# Engineering an antibody Fv against a DUF3489 protein

The target was a DUF3489 domain-containing protein from Hyphomicrobiales.

Target sequence: MAPGRGEPPVTKISKSSKNAVASTKAQKIISLLQRNAGATIAELSKATGWQAHSVRGFLSGTLKKRGFQIKSSQKEGKPRRYVIAGGDQ

Starting Fv, numbered sequentially along each chain: VH: EVQLVESGAEVKKPGSSVKVSCMASGGSFSNSAFSWVRQAPGQGLEWMGGIILRFGLTNYAQKFQGRVTITADASTSTVYMELSSLRSEDTAVYYCARDRSVDDDDEGNDGMGVWGQGTTVTVSS VL: QSALTQPASLSGSPGQSITISCSGSSSNIGYGDYVSWYQQHPGKAPKLIIYDVSKRPSGVSDRLSGSKSGTTASLTISGLQAEDEADYYCSSRTSSGKAVFGGGTKLTVL

Co-folded model of the target and the binder:
């Protein structure tokens, strides 16, 4: 379960609010990954408040299980950027 | 700084294909993303599809899926849009546009910040 | 992908403010913060005036501002001037990674 280990870090909130916040953070990650430039792990961590390993687990586990195809690219000297590939490729 | 120059006007018959080119100057071509947007006479803007060179990805509007192909040639810094099985309703100005978020802005902002001058394609028998 | 709905035309007087609405759905405007606005004068290519809902490119007047609430985005032009007379289009990224445009609004400055 992304971020790799379970529910997002906002588990202190009521179940209804927790589900809404978790869904919002998952949606935030997905929307950032659908940008033309995608996102780095650091950008996704900052946007969600999740630790980097939790973000990585969400990308490789949860999004993969939901059918998203993740691609990445790294320029020399810069962090790796991740993007959701369009379905029609 | 960045400029996009499109190929010249085309007159085509129904059933044929057209391939419009868009040559980019300035900026980093391989880190760019481009869109193709058309505008029929007196009508609004219609997104056809785009290409994200950094990731080797294309995406097409559902309406054009199967008729449109977007490609690029890094050696000439040129993006192409080919539209097949032309009909009279494909008569339009075809714009290429470059996203503003592609060069050194790692925040990944979307938006078509630079536009070509437009290529008029007329489909008539 | 879903259409974005704009009023077909609006008018205002010099010096006034006008707001152009752009109504979409949870699959586009409501999905993320990737609304952009374009100004197009007759015979010209579109020009990006707002990106990421509310940000202005360099060289775009601070008289132009963008916002959204829920599934509706808005472009506000204050201190209307004759040069603001143009067609205006909203655009949004969709949940399928595509883009859609609104139908356009012809703004007349009387």
């Amino acid at each position: 379960m992304a971020p790799g280990r379970g529910e997002p870090p906002v588990t202190k909130i009521s179940k209804s609010s927790k589900n809404a916040v978790a869904s919002t953070k998952a949606q935030k990650i997905i929307s950032l990954l659908q940008r033309n430039a995608g996102a780095t792990i650091a950008e996704l961590s900052k946007a969600t408040g999740w630790q980097a390993h939790s973000v990585r687990g969400f990308l490789s586990g949860t999004l993969k299980k939901r059918g998203f195809q993740i691609k990445s690219s790294q320029k020399e000297g810069k962090p790796r950027r991740y993007v959701i590939a369009g379905g029609d490729q | 700084e960045v400029q996009l120059v499109e190929s010249g006007a085309e007159v085509k018959k129904p059933g044929s294909s057209v391939k419009v080119s868009c040559m980019a100057s300035g900026g980093s071509f391989s880190n760019s993303a481009f869109s193709w947007v058309r505008q029929a006479p007196g009508q609004g803007l219609e997104w056809m599809g785009g290409i994200i060179l950094r990731f080797g990805l294309t995406n097409y509007a559902q309406k054009f899926q199967g008729r449109v192909t977007i490609t690029a040639d890094a050696s000439t810094s040129t993006v192409y849009m080919e539209l097949s099985s032309l009909r009279s309703e494909d008569t339009a100005v075809y714009y290429c546009a470059r996203d503003r978020s592609v060069d050194d802005d790692d925040e990944g902002n979307d938006g078509m910040g630079v536009w070509g001058q437009g290529t008029t394609v007329t489909v008539s028998s | 992908q879903s259409a974005l709905t704009q009023p077909a035309s609006l008018s205002g007087s010099p010096g006034q403010s006008i707001t152009i609405s752009c109504s979409g759905s949870s699959s586009n405007i409501g999905y993320g913060d990737y609304v952009s606005w374009y100004q197009q004068h007759p015979g010209k290519a579109p020009k990006l005036i707002i990106y990421d809902v509310s940000k202005r490119p360099s060289g775009v007047s601070d008289r132009l501002s963008g916002s959204k609430s829920g599934t509706t985005a808005s472009l506000t032009i204050s201190g209307l001037q004759a040069e603001d007379e143009a067609d205006y289009y909203c655009s949004s990224r969709t949940s399928s990674g595509k883009a859609v445009f609104g139908g356009g609004t012809k703004l007349t400055v009387l």

All structures and binding effects described here came from computation, not measurement.

## 1. Heavy-chain R54G/F55W

The CDR-H2 replacements R54G/F55W were predicted to weaken binding and were discarded. Heavy-chain R54 and F55 had both rested against target S73 and R81. The candidate could not be placed reliably on the target, so its contacts offered no explanation.

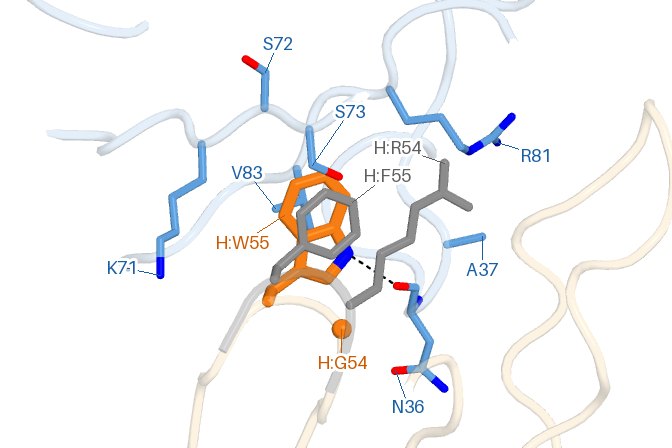
Heavy-chain R54G/F55W, with old side chains gray, new ones orange, and target residues including S73, R81 and V83 blue. These views use one predicted model apiece and draw its polar contacts as dashes; some don't hold up in repeat predictions, and the text doesn't count them.

## 2. Heavy-chain G108A

G108A, in CDR-H3, left predicted binding about the same and was not kept. Alanine preserved the backbone hydrogen bond to target R35 and added contact with target A37, but heavy-chain E107 lost its own bond to R35.

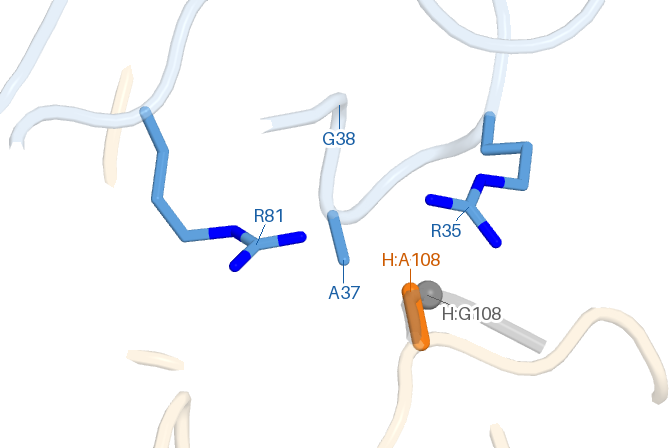
Heavy-chain G108A beside target R35 and A37.

## 3. Heavy-chain I52R

With I52R in CDR-H2, the candidate outperformed the starting Fv in silico and became the parent sequence. Arginine lay against target N36, as isoleucine had, and also hydrogen-bonded to the backbone of target I84. Its long, polar side chain probably helped by supplying a donor that isoleucine lacked.

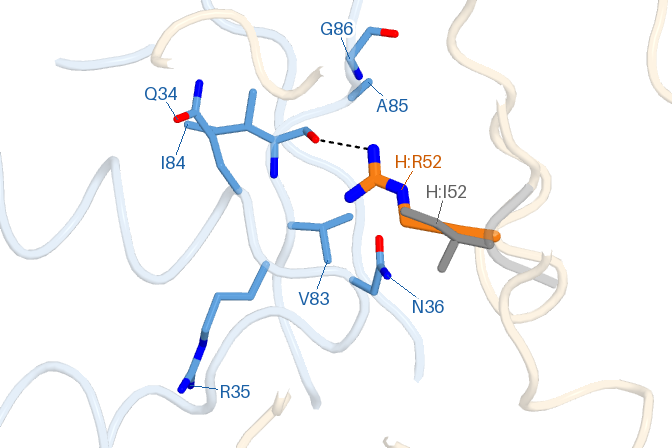
Heavy-chain I52R near target N36 and I84.

## 4. Heavy-chain E107Y

The CDR-H3 replacement E107Y made little difference in silico, and the parent sequence stood. Glutamate's backbone hydrogen bond to target R35 disappeared, while tyrosine only grazed target R35 and R81.

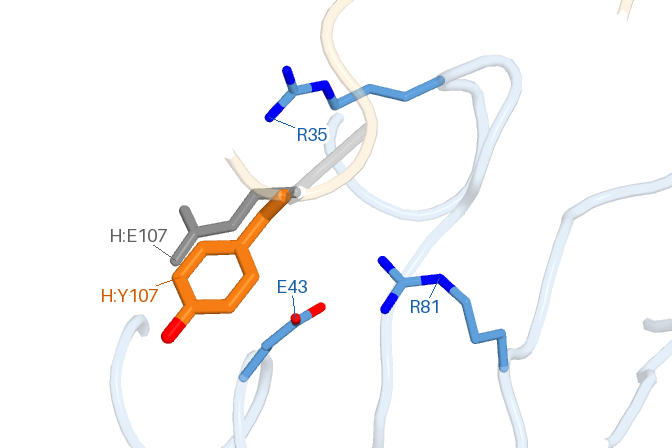
Heavy-chain E107Y with target R35, E43 and R81.

## 5. Heavy-chain N31D/E107Y

N31D/E107Y was predicted to strengthen binding, and both replacements were carried forward. In CDR-H1, asparagine had scarcely reached target K75, whereas aspartate settled against it and formed a salt bridge. Heavy-chain Y107 leaned on target R81. Since E107Y alone had been neutral, closer engagement of K75 was the likelier source of the gain.

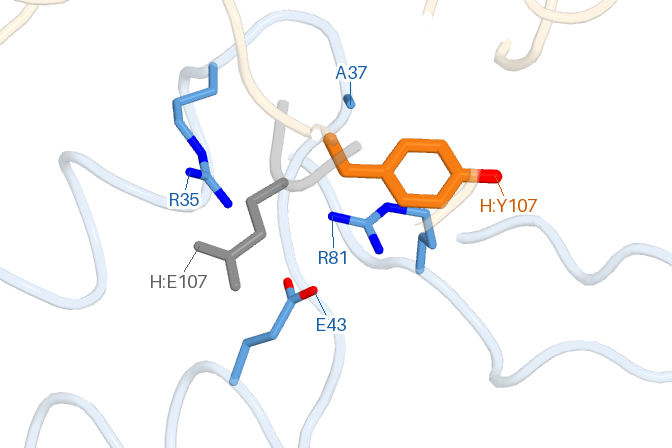
Heavy-chain E107Y among target R35, A37, E43 and R81.

## 6. Heavy-chain D99Y

The D99Y candidate, altered in CDR-H3, was expected to bind about as well as the parent sequence and was set aside. Tyrosine still touched target N36 but lacked aspartate's hydrogen bond. Heavy-chain D110 gained a bond to N36, perhaps compensating.

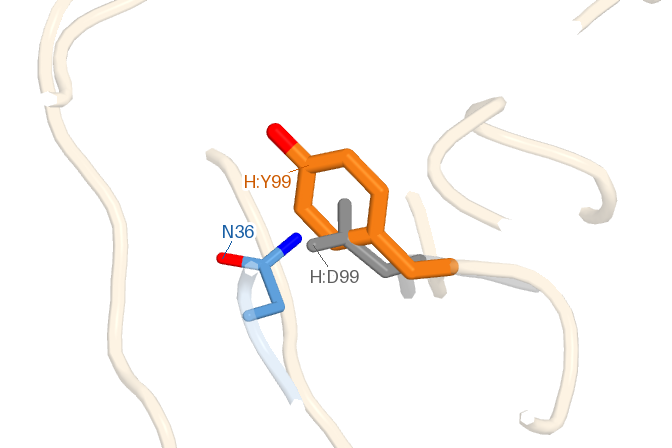
Heavy-chain D99Y beside target N36.

## 7. Heavy-chain D31Y/D99P and light-chain Y34T

Combining heavy-chain D31Y/D99P with light-chain Y34T gave a candidate expected to be a stronger binder, and it became the parent sequence. Heavy-chain Y31 touched target K75 without a salt bridge, and heavy-chain P99 largely withdrew from target N36. In CDR-L1, threonine gave up tyrosine's hydrogen bonds to target S31 but stayed against target R35.

The new contacts arose nearby: heavy-chain D110 bonded to target N36, the light-chain G30 backbone bonded to target Q27, and light-chain Y31 met target I30. CDR-L1 may have fitted the target helix better, though this candidate isolated no single replacement.

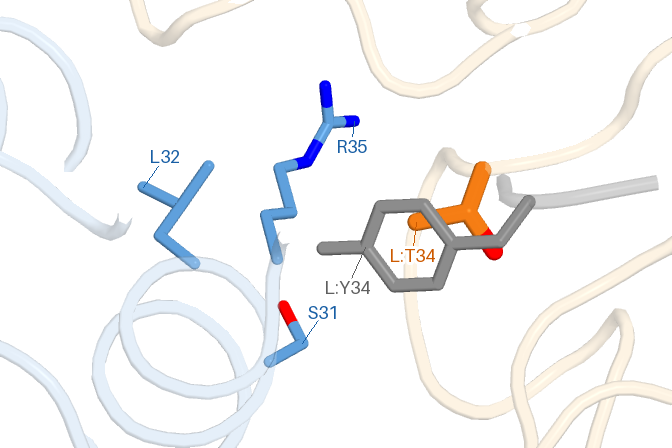
Light-chain Y34T near target S31, L32 and R35.

## 8. Heavy-chain A33D/F55W

A33D/F55W, spanning CDR-H1 and CDR-H2, was predicted to weaken binding greatly and was dropped. Aspartate retained alanine's contact with target N36, and tryptophan kept most of phenylalanine's packing while bonding to the N36 backbone. Heavy-chain R52, however, lost contact with N36. Crowding or a partly buried charge might have been responsible, but the two replacements were not separated.

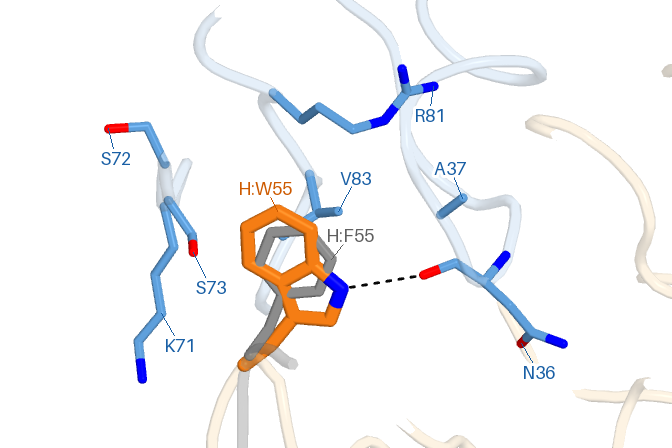
Heavy-chain F55W among target N36, K71, S73 and V83.

## 9. Heavy-chain Y31D

Y31D left predicted binding essentially unchanged, so tyrosine stayed. Aspartate restored the salt bridge to target K75, and both residues packed against that lysine. An aromatic ring apparently served here as well as an opposite charge.

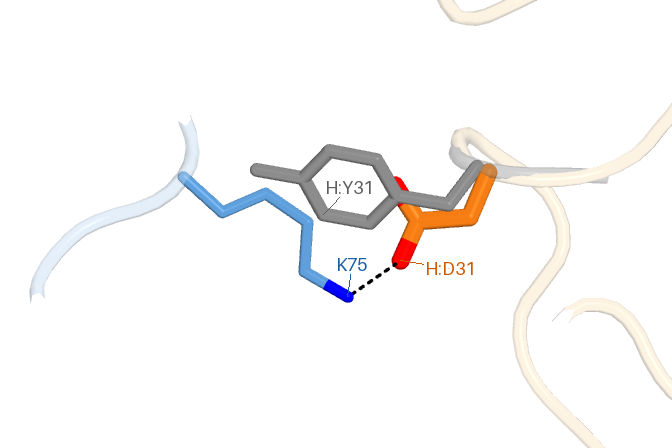
Heavy-chain Y31D beside target K75.

## 10. Heavy-chain R54I

The R54I candidate underperformed in silico and was rejected. Arginine had hydrogen-bonded to both the side chain and backbone of target S73, and had lain against target R81 despite their shared charge. Isoleucine touched target A37 but bonded to S73 only through its own backbone. Arginine's polar contacts evidently outweighed any repulsion.

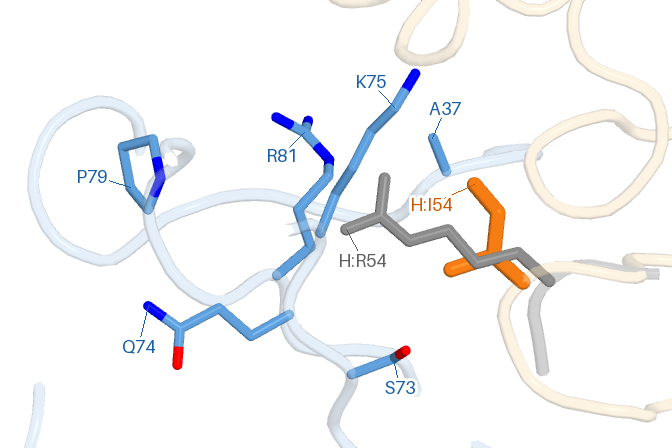
Heavy-chain R54I near target A37, S73 and R81.

## 11. Heavy-chain R54I/G111A and light-chain S96G

Heavy-chain R54I/G111A with light-chain S96G was expected to give a much weaker binder and was not adopted. Heavy-chain I54 merely brushed target S73, and light-chain T34 and R93 lost contact with target R35. The replaced CDR-H3 and CDR-L3 residues had little target contact before or after, so any contribution from them was probably indirect.

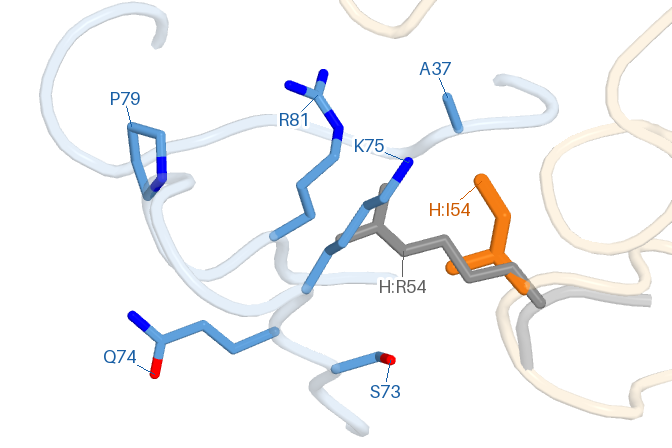
Heavy-chain R54I with target S73, K75 and R81.

## 12. Heavy-chain R54I/P99D

R54I/P99D underperformed by a wide margin in silico, leaving the parent sequence in place. Aspartate recovered its hydrogen bond to target N36, but arginine's side-chain bonds to target S73 were gone, and light-chain R93 no longer rested on target Q34 and R35. The recovered bond seemingly could not offset these losses.

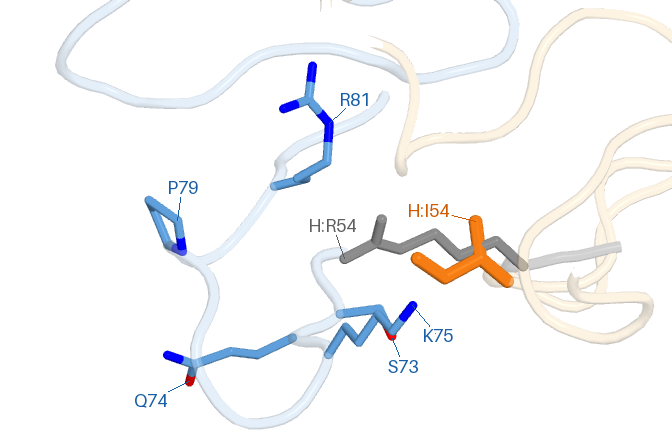
Heavy-chain R54I beside target S73, Q74 and R81.

## 13. Light-chain T34Y

The reversion T34Y was predicted to weaken binding sharply, and threonine was retained. Tyrosine touched target S31 as well as R35, yet its neighbors lost contacts: light-chain G30 with target Q27, light-chain Y31 with target I30, and light-chain D33 with target R35. This suggested that the bulky ring disturbed the seating of CDR-L1, and that Y34T had contributed to the gain in candidate 7.

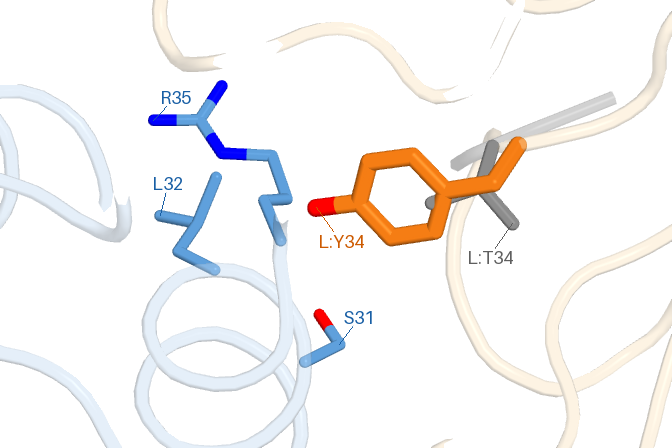
Light-chain T34Y near target S31, L32 and R35.

## 14. Heavy-chain Y31D and light-chain P57S/S96G

Heavy-chain Y31D with light-chain P57S/S96G roughly matched the parent sequence in silico and was not kept. Aspartate again formed a salt bridge with target K75. Light-chain position 57, in CDR-L2, still made no lasting contact, and light-chain position 96 remained peripheral.

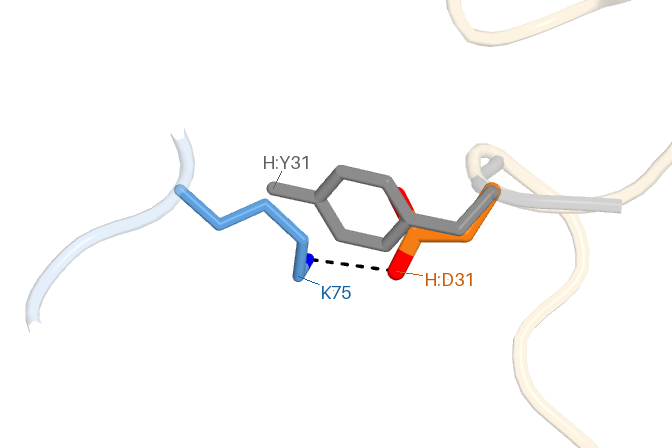
Heavy-chain Y31D with target K75.

## 15. Heavy-chain Y31D/R54I/P99D

The Y31D/R54I/P99D candidate was expected to be a weaker binder and was discarded. The aspartates engaged target K75 and N36, but arginine's bonds to target S73 were again missing, and heavy-chain R52 lost its bond to the target R35 backbone. The setback was smaller than in candidate 12, so the K75 salt bridge may have helped in this background.

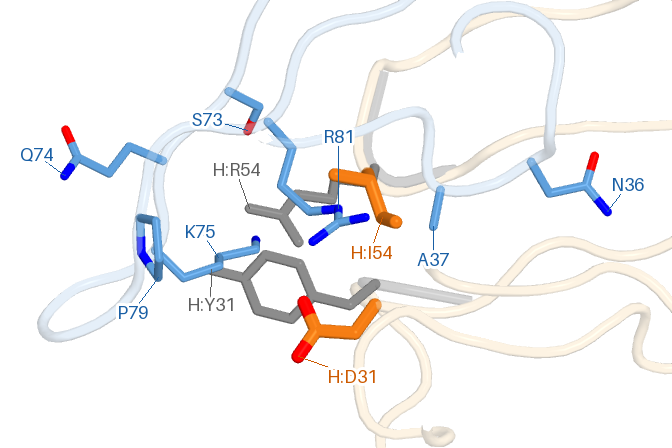
Heavy-chain Y31D/R54I among target A37, S73, K75 and R81.

## 16. Heavy-chain Y31K/D105L

Y31K/D105L was predicted to weaken binding, and neither replacement was kept. Lysine put a positive charge beside target K75, while leucine in CDR-H3 lost aspartate's faint contact with target E43. Heavy-chain R54 also lost its hydrogen bonds to target S73. Repulsion between the lysines was a plausible cause, though it was not tested alone.

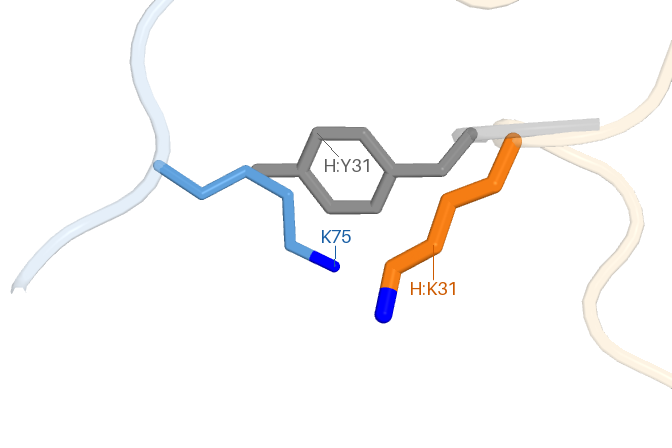
Heavy-chain Y31K beside target K75.

## 17. Heavy-chain D103N/D104W and light-chain T34I

With heavy-chain D103N/D104W and light-chain T34I, the candidate underperformed in silico and was set aside. In CDR-H3, tryptophan spread across target S73, Q74, K75, K78 and R81, a surface that aspartate had hardly reached. However, D103N removed a salt bridge to K75, and heavy-chain R54 lost its hold on S73. Light-chain I34 kept threonine's contact with target R35. The added packing apparently did not repay the lost polar contacts.

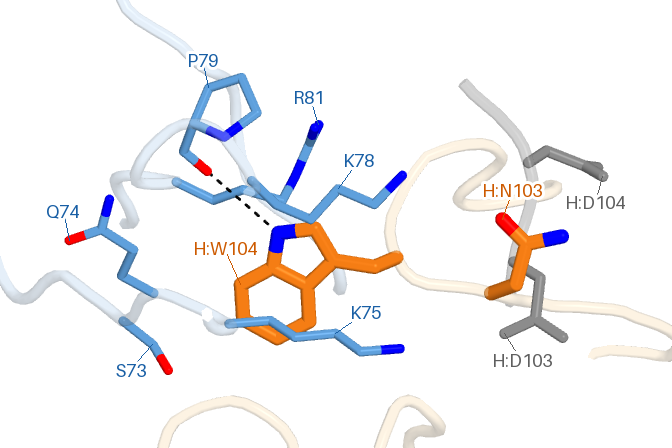
Heavy-chain D103N/D104W near target S73, K75, P79 and R81, with the old binder overlaid on the new pose.

## The resulting design

Candidate 7 was the best overall, far outperforming the starting Fv in silico with a confidently modelled interface. It carried heavy-chain N31Y/I52R/D99P/E107Y and light-chain Y34T.

Final sequence: VH: EVQLVESGAEVKKPGSSVKVSCMASGGSFSYSAFSWVRQAPGQGLEWMGGIRLRFGLTNYAQKFQGRVTITADASTSTVYMELSSLRSEDTAVYYCARPRSVDDDDYGNDGMGVWGQGTTVTVSS VL: QSALTQPASLSGSPGQSITISCSGSSSNIGYGDTVSWYQQHPGKAPKLIIYDVSKRPSGVSDRLSGSKSGTTASLTISGLQAEDEADYYCSSRTSSGKAVFGGGTKLTVL

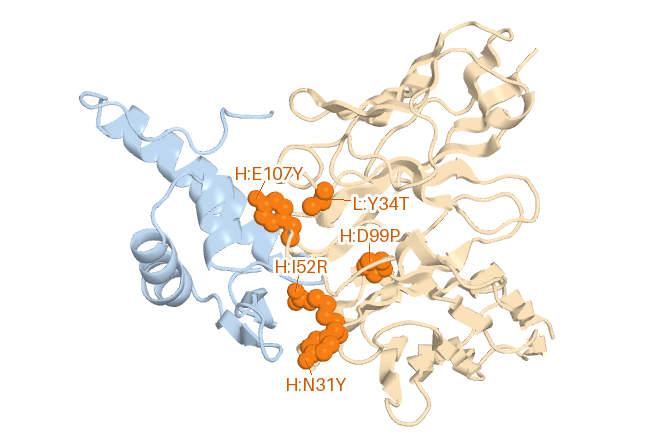
The final complex, with the target pale blue, the binder pale orange and side chains that differ from the start as orange spheres.

## What the target wants from a binder

Along the target's strands, the predictions favored long hydrogen-bond donors in CDR-H2: heavy-chain R52 for the backbone of target I84, and heavy-chain R54 for target S73. Beside them, heavy-chain F55 supplied aromatic packing. Target K75 was suited by tyrosine or aspartate at heavy-chain position 31, alongside a salt bridge from heavy-chain D103.

Target R35 and N36 were held largely by charged partners, including heavy-chain D110 and light-chain D52 and R93, while heavy-chain position 99 did not need to donate or accept a bond. At the adjoining helix, the predictions favored a compact threonine at light-chain position 34, which appeared to let the CDR-L1 backbone reach target Q27 and R35.

The predictions disfavored isoleucine at heavy-chain position 54 and tyrosine at light-chain position 34. Heavy-chain A33D, F55W, Y31K and D103N also warranted caution, although they were tried only in combinations. Overall, the predictions favored preserving polar contacts and the fit of whole loops over adding bulk.